Mutating a nanobody against a YgiT-type zinc finger protein

Target sequence: MNCKCGGVLIDGKSTYRNSSKNFTFILENVPAFKCMRCDEVQYSEATKDKLQKMINRLERDSNEIITGKPSSNLYDY

Starting nanobody: QVQLQESGGGLVQAGGSLRLSCTTSGLTFSDIVVSWFRQAPGEEREFVGAIRWSGGITDYADSVKGRFTISRDNAKNTFYLQMNSLKTEDTAVYYCAARRLDPYGYWSYEFYWGQGTQVTVSS

The two are predicted to dock like this:
Amino acid sequence: MNCKCGGVLIDGKSTYRNSSKNFTFILENVPAFKCMRCDEVQYSEATKDKLQKMINRLERDSNEIITGKPSSNLYDY
Amino acid sequence: QVQLQESGGGLVQAGGSLRLSCTTSGLTFSDIVVSWFRQAPGEEREFVGAIRWSGGITDYADSVKGRFTISRDNAKNTFYLQMNSLKTEDTAVYYCAARRLDPYGYWSYEFYWGQGTQVTVSS
Repeated sequence: MNCKCGGVLIDGKSTYRNSSKNFTFILENVPAFKCMRCDEVQYSEATKDKLQKMINRLERDSNEIITGKPSSNLYDY
Repeated sequence: QVQLQESGGGLVQAGGSLRLSCTTSGLTFSDIVVSWFRQAPGEEREFVGAIRWSGGITDYADSVKGRFTISRDNAKNTFYLQMNSLKTEDTAVYYCAARRLDPYGYWSYEFYWGQGTQVTVSS
């Protein structure tokens, strides 16, 4: 498994962060693949999928708090 | 705290050999990658090679592959860069660096750098 820079990716952990308009999400100790040459970090498809679902839920819930209106989107219920 | 110290630099004739050392402290019980970088005047810092402390996995830049070898001595907390068949284009300041594979805390540094040691290859 290789990085775009040509370096070898090896198993490690990293801090995931995702910033949106209204919040910053930070999750420590996430299993990841880390490059021996550069600062690239990659996550498995399963890990990315779970993180995205968490972000989608947080975006919806935070918007309901900020606007005072319930979400009409049934995507994640 | 984490400290890295390089030694072994100097002047060598082309075709010759030189061994650099990187002594580490403050990295006990860490899963790390130790790497060598180099920087010639007016150029960007360039990756040379790396070794994983725990498993012996290695990676080398194409420009040094077959000529340079990274090794470790766990008893001395020391990493070596053995440089053979040296060329004038290998002239640079060589830096030892460490990257943690299991950092703790959002704000902790992942990379630590030494001060560098000069290698000069004369024709």

The target is a YgiT-type zinc finger domain-containing protein from unclassified Spirochaetota, or possibly one domain of it. The site spans its strand residues I10 to S14, K34 and C35, and its loop residues G6 to V8, T15, E28, N29 and M36 to D39. Numbering is sequential along each chain, not by an antibody scheme.

All structures and binding changes here are computed predictions, not observations. Each trial mutates the current lead, initially the starting nanobody, which has no reliable pose on the target.

1. Q: Do V to K at position 33 (CDR1) and L to K at position 101 (CDR3), neither with known contacts, undermine binding? A: Yes, predicted binding falls, and both mutations are dropped. The pose remains uncertain, so contacts cannot say why.

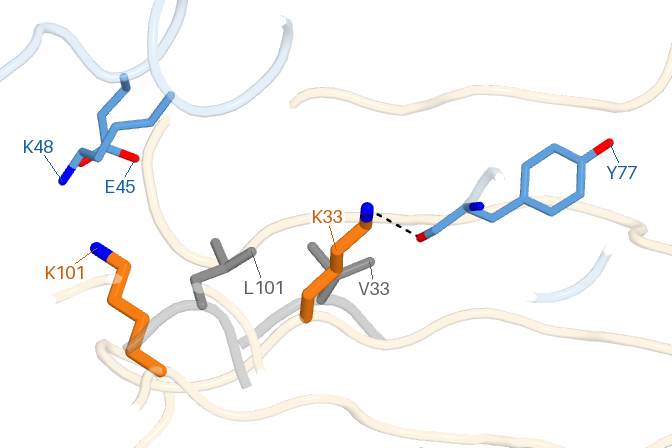
Positions 33 and 101 as K, superimposed on the old binder near target E45, K48 and Y77, with old side chains gray, new ones orange and target residues blue. Here and below, any dashes link polar atoms that lie close in one sampled model; some don't hold up in repeat predictions, and the text doesn't count them.

2. Q: If we introduce P to V at position 103 (CDR3), still without a pose to consult, does binding go down? A: No, it is predicted to hold steady. No clear pose emerges, and P103 stays.

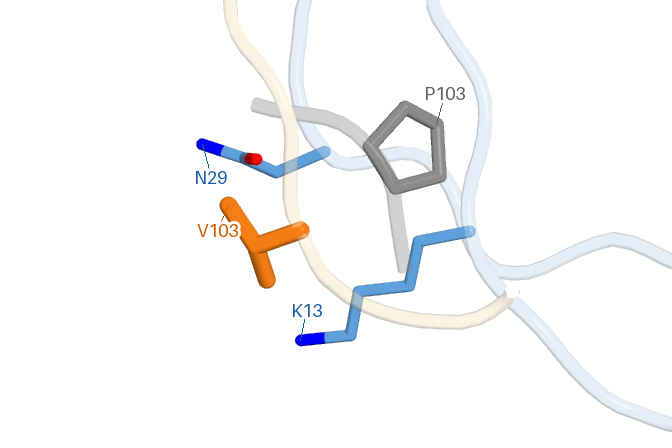
P to V at position 103, superimposed near target K13 and N29.

3. Q: Tighter or looser after I to T at position 57 (CDR2), whose partners are also unknown? A: Neither, by prediction. The polar side chain leaves the pose unresolved, and I57 stays.

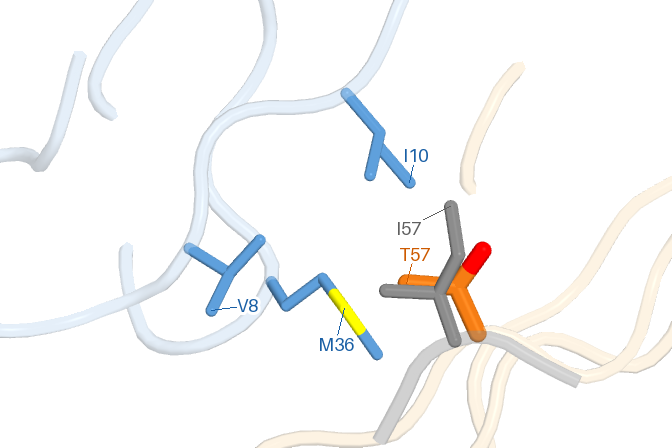
I to T at position 57, with target V8, I10 and M36.

4. Q: Would you expect R to Y at position 100 (CDR3), so far unplaced against the target, to loosen the hold? A: No, the modelled hold tightens greatly, and this becomes the current lead. A credible pose appears, yet Y100 makes no lasting target contact. The benefit may be indirect, perhaps through the shape of CDR3 or the loss of a positive charge.

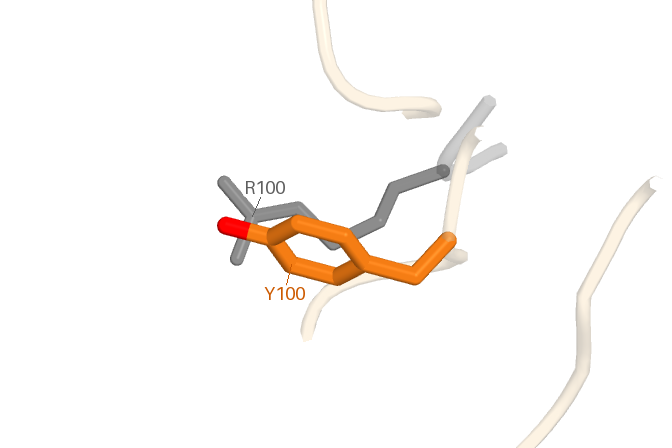
R to Y at position 100, superimposed, with no target residue close enough to draw.

5. Q: Binder D59 (CDR2) rests against target G7, V8 and R37, hydrogen-bonds to the V8 backbone and forms a salt bridge with R37. Is a colleague right that D to Q at position 59 binds more poorly? A: Yes, far more poorly in the prediction, and D59 stays. The pose is lost, probably because glutamine is longer and lacks the charge to pair with R37.

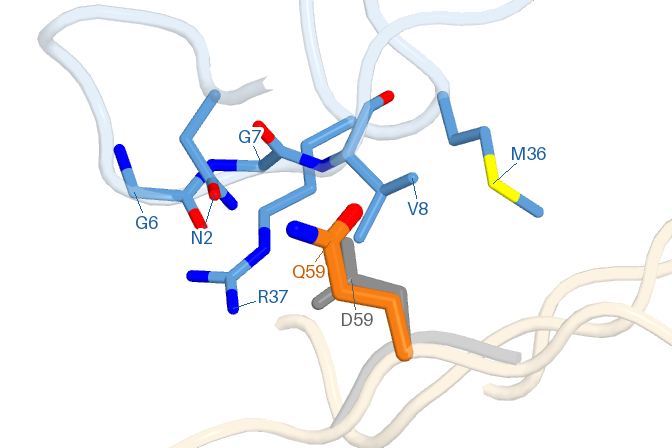
D to Q at position 59, superimposed near target G7, V8 and R37.

6. Q: In CDR3, Y106 lies against target K13 and S14 and hydrogen-bonds to T15 and the N29 backbone, while F111 grazes target M36. Do Y to L at position 106 and F to L at position 111 make a weaker binder? A: Yes, a much weaker one is predicted, without a clear pose, and both are discarded. Leucine cannot supply the tyrosine's side-chain hydrogen bonds, a plausible cause, though neither mutation is tested alone.

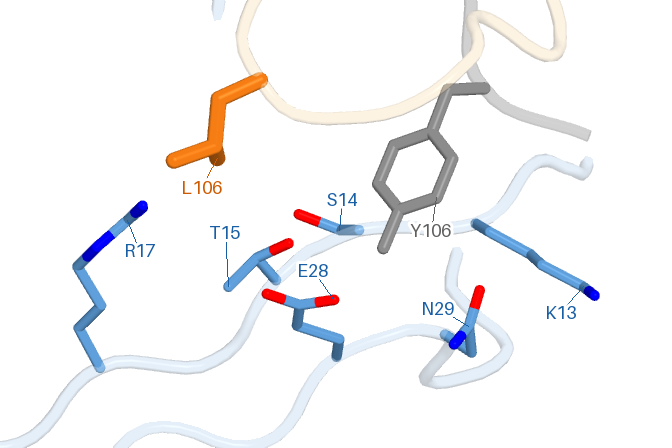
Y to L at position 106, superimposed near target K13, S14, T15 and N29.

7. Q: Binder S35 (CDR1) brushes target M36, R52 (CDR2) lies on target I10 and pairs with D11, and Y104 (CDR3) skims target K13 and N29. Do S to V at position 35, R to Y at position 52 and Y to D at position 104 undermine binding? A: Yes, predicted binding falls sharply, and none is kept. The pose disappears. Losing the salt bridge to target D11 is one suspect among three changes.

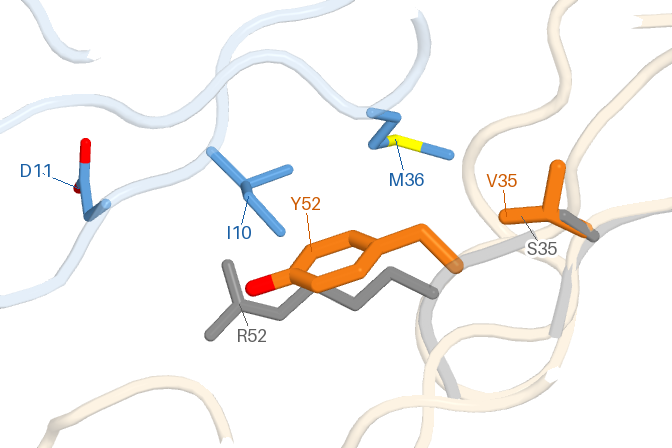
R to Y at position 52 and S to V at position 35, with target I10, D11 and M36.

8. Q: Binder V33 lightly touches target I10 and M36, and F111 grazes M36. If we introduce V to I at position 33 and F to Y at position 111, does binding go down? A: No, computed binding holds steady, and the current lead stays. The larger I33 sits more firmly on target I10 and M36, and Y111 also brushes target R37, but the added contact brings no evident gain.

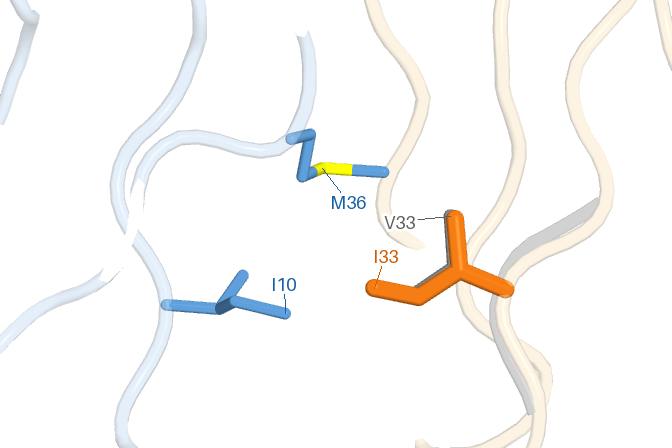
V to I at position 33, with target I10 and M36.

9. Q: In CDR3, L101 and Y109 have no stable target contact, and F111 grazes target M36. Tighter or looser after L to M at position 101, Y to N at position 109 and F to Y at position 111? A: Tighter, by prediction, and all three join the current lead. M101 skims target D11 and G12, Y111 skims target M36 and R37, and N109 has no steady partner. Such light contacts hardly explain the gain, and no single mutation can be credited.

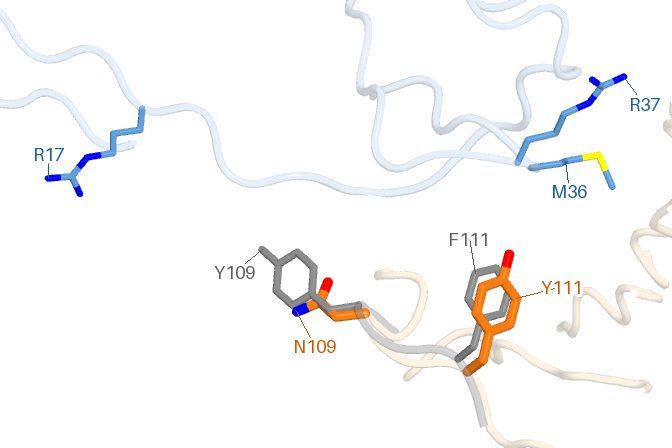
F to Y at position 111 and Y to N at position 109, with target R17, M36 and R37.

10. Q: Binder Y104 brushes target K13 and N29, and Y111 brushes target M36 and R37. Would you expect Y to Q at both positions 104 and 111 to loosen the hold? A: No, the modelled hold is about the same, and the pair is not adopted. Q104 keeps its light contacts and Q111 loses them, suggesting that neither ring is essential. Binder R99 gains a salt bridge with target D39 but nears the positive K34.

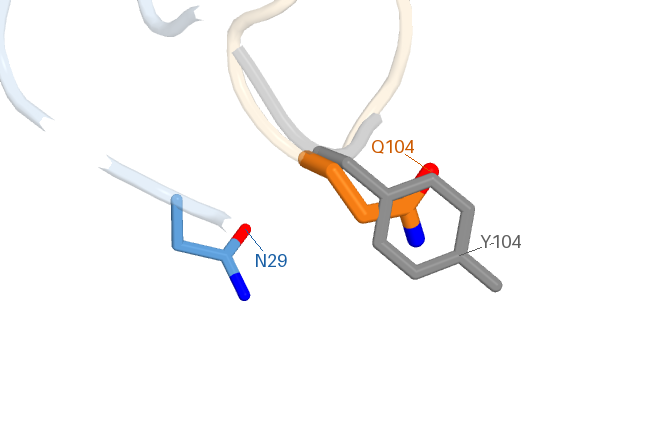
Y to Q at position 104, with target N29.

11. Q: Binder D59 still meets target G7, V8 and R37. Is it true that D to R at position 59 binds more poorly? A: Yes, predicted binding is far poorer, with no dependable pose, so D59 remains. Arginine would put a positive charge beside target R37. Together with the glutamine result, this suggests a need for a short acidic side chain.

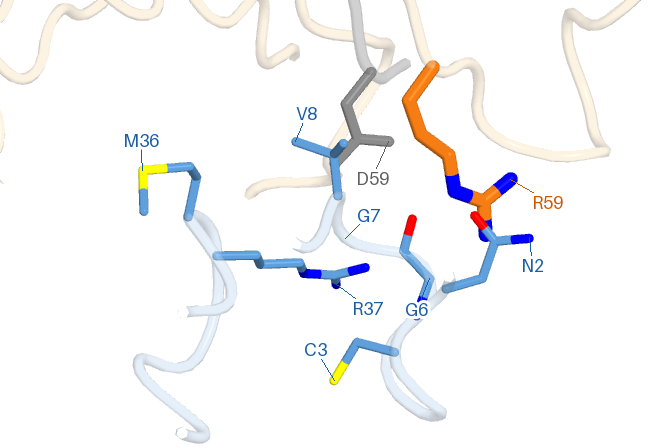
D to R at position 59, with target G7, V8 and R37.

12. Q: Binder R52 lies on target I10 and forms a salt bridge with D11. Does R to G at position 52 make a weaker binder? A: Yes, much weaker in the prediction, and R52 is retained. The pose is lost with this mutation alone, probably because glycine offers neither the charge nor the long side chain.

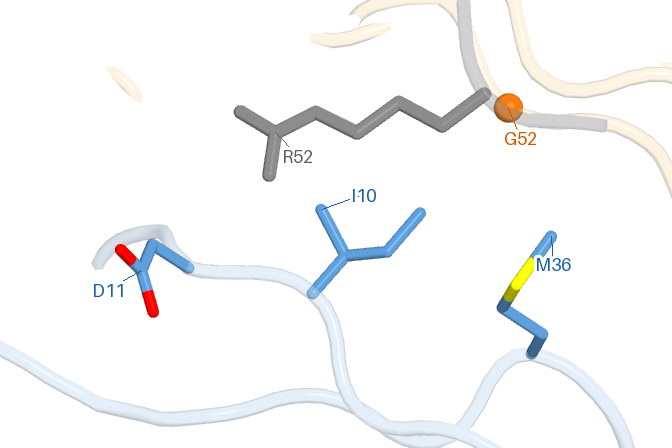
R to G at position 52, with target I10, D11 and M36.

13. Q: Neither binder I32 (CDR1) nor N109 touches the target consistently. Do I to Y at position 32 and N to P at position 109 undermine binding? A: No, predicted binding keeps pace, and the current lead stands. Neither new residue finds a partner, which may explain the tolerance. Binder R99 again pairs with target D39.

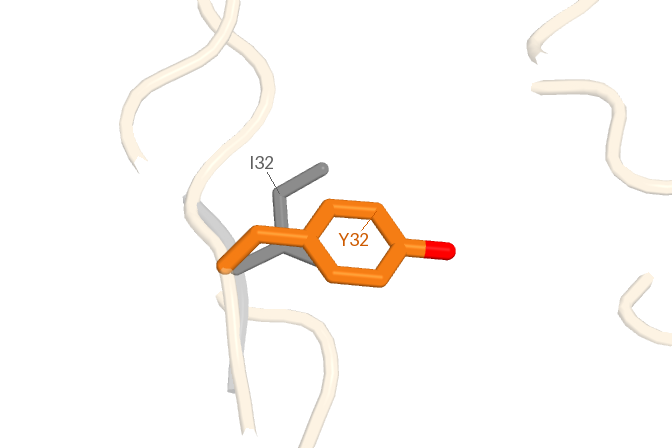
I to Y at position 32, with no target residue within drawing range.

14. Q: Binder I57 rests on target I10, R99 (CDR3) hydrogen-bonds to the target backbone at C35 and M36, and Y106 engages target K13, S14, T15 and N29. If we introduce I to D at position 57, R to Y at position 99 and Y to R at position 106, does binding go down? A: Yes, computed binding drops steeply, and all are rejected. D57 only grazes target I10 and M36, while Y99 lies on target K34 and keeps the C35 bond. R106 pairs with target E28 but loses the bonds to T15 and N29, and binder D59 slips off target G7. New contacts, including backbone bonds from binder W107 and S108, apparently cannot offset these losses.

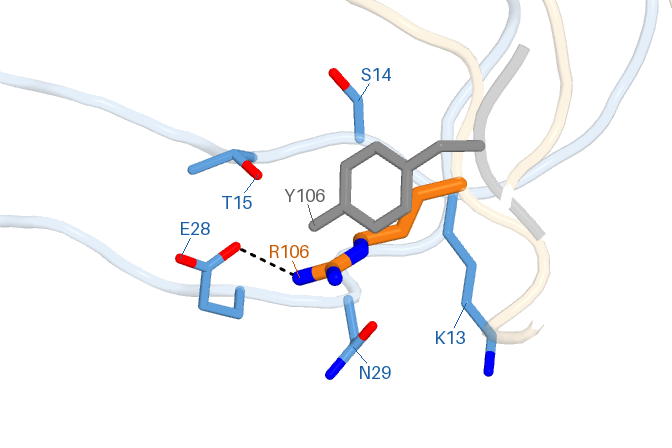
Y to R at position 106, with target K13, T15, E28 and N29.

15. Q: Binder S35 brushes target M36, G105 (CDR3) shares a backbone hydrogen bond with target K13, and Y106 bonds to target T15 and N29. Tighter or looser after S to G at position 35, G to N at position 105 and Y to D at position 106? A: Far looser, by prediction, and none is carried forward. No reliable pose survives. Asparagine may disturb a backbone shape that glycine allows, and aspartate lacks tyrosine's ring and reach, but their effects cannot be separated.

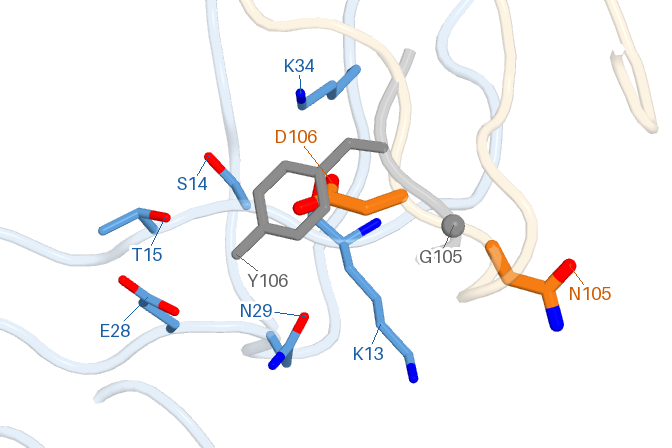
Y to D at position 106 and G to N at position 105, with target K13, T15 and N29.

16. Q: Binder S54 (CDR2) has no steady target partner. Would you expect S to I at position 54 to loosen the hold? A: No, the modelled hold is essentially unchanged, and S54 stays. I54 also makes no lasting contact, so its greasy surface probably goes unused. Binder R99 nears target K34.

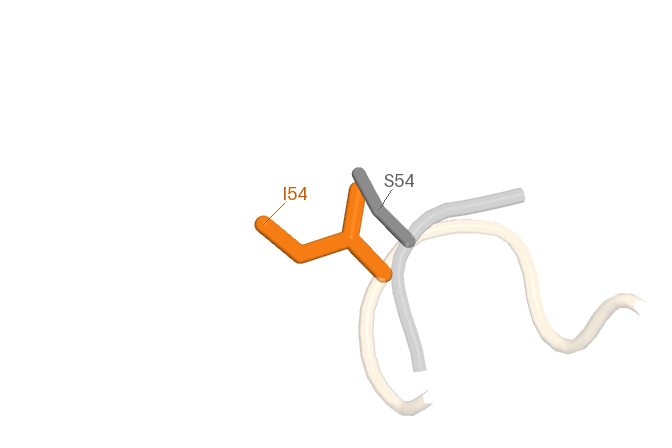
S to I at position 54, with no target residue near enough to show.

17. Q: Binder V34 (CDR1) and S54 both lack stable target contacts. Is a colleague right that V to L at position 34 and S to K at position 54 bind more poorly? A: No, predicted binding is stronger, and both enter the current lead. Neither touches the target steadily, but binder R99 gains a bond to the target's C38 backbone and a salt bridge with D39, and binder N109 bonds to target K34. The effect seems indirect, and the D39 bridge is an unlikely sole cause, having appeared before without a gain.

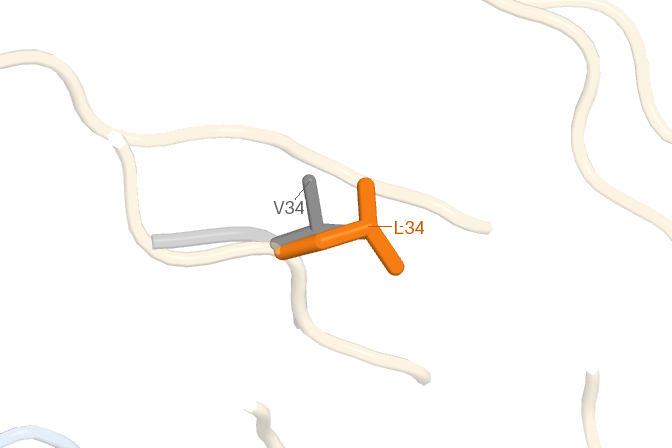
V to L at position 34, with no target residue close enough to draw.

The best design overall comes from trial 17 and carries L34, K54, Y100, M101, N109 and Y111. It is predicted to bind far better than the start, with moderate confidence in the interface.

Final nanobody: QVQLQESGGGLVQAGGSLRLSCTTSGLTFSDIVLSWFRQAPGEEREFVGAIRWKGGITDYADSVKGRFTISRDNAKNTFYLQMNSLKTEDTAVYYCAARYMDPYGYWSNEYYWGQGTQVTVSS

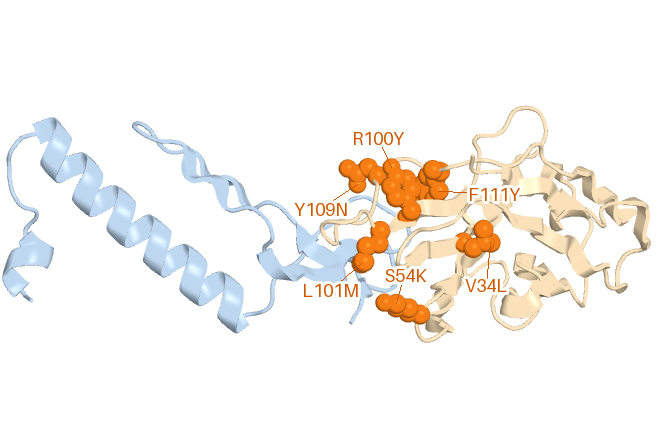
The final complex, with the target pale blue, the binder pale orange and side chains that differ from the start as orange spheres.

So what does this target want? The predictions most clearly favor two charge pairs: a short acid at binder position 59 for target R37 and the V8 backbone, and arginine at position 52 for target I10 and D11. Binder F47 and the Y60 backbone also meet target R37, while hydrophobic I57 and W107 cover target I10.

In CDR3, they favor a ring that can hydrogen-bond at position 106, although Y106 is never mutated alone. The modelled interface also uses G105 against the target's K13 backbone, R99 against target C35, C38 and D39, and polar N109 against target K34. Tyrosine is strongly preferred to arginine at position 100, despite making no steady contact.

The predictions argue against neutralizing or reversing the charge at position 59, removing R52, or trading away the Y106 hydrogen bonds. Extra contacts alone do not ensure better predicted binding, and the gains here come from positions that touch the target lightly or not at all.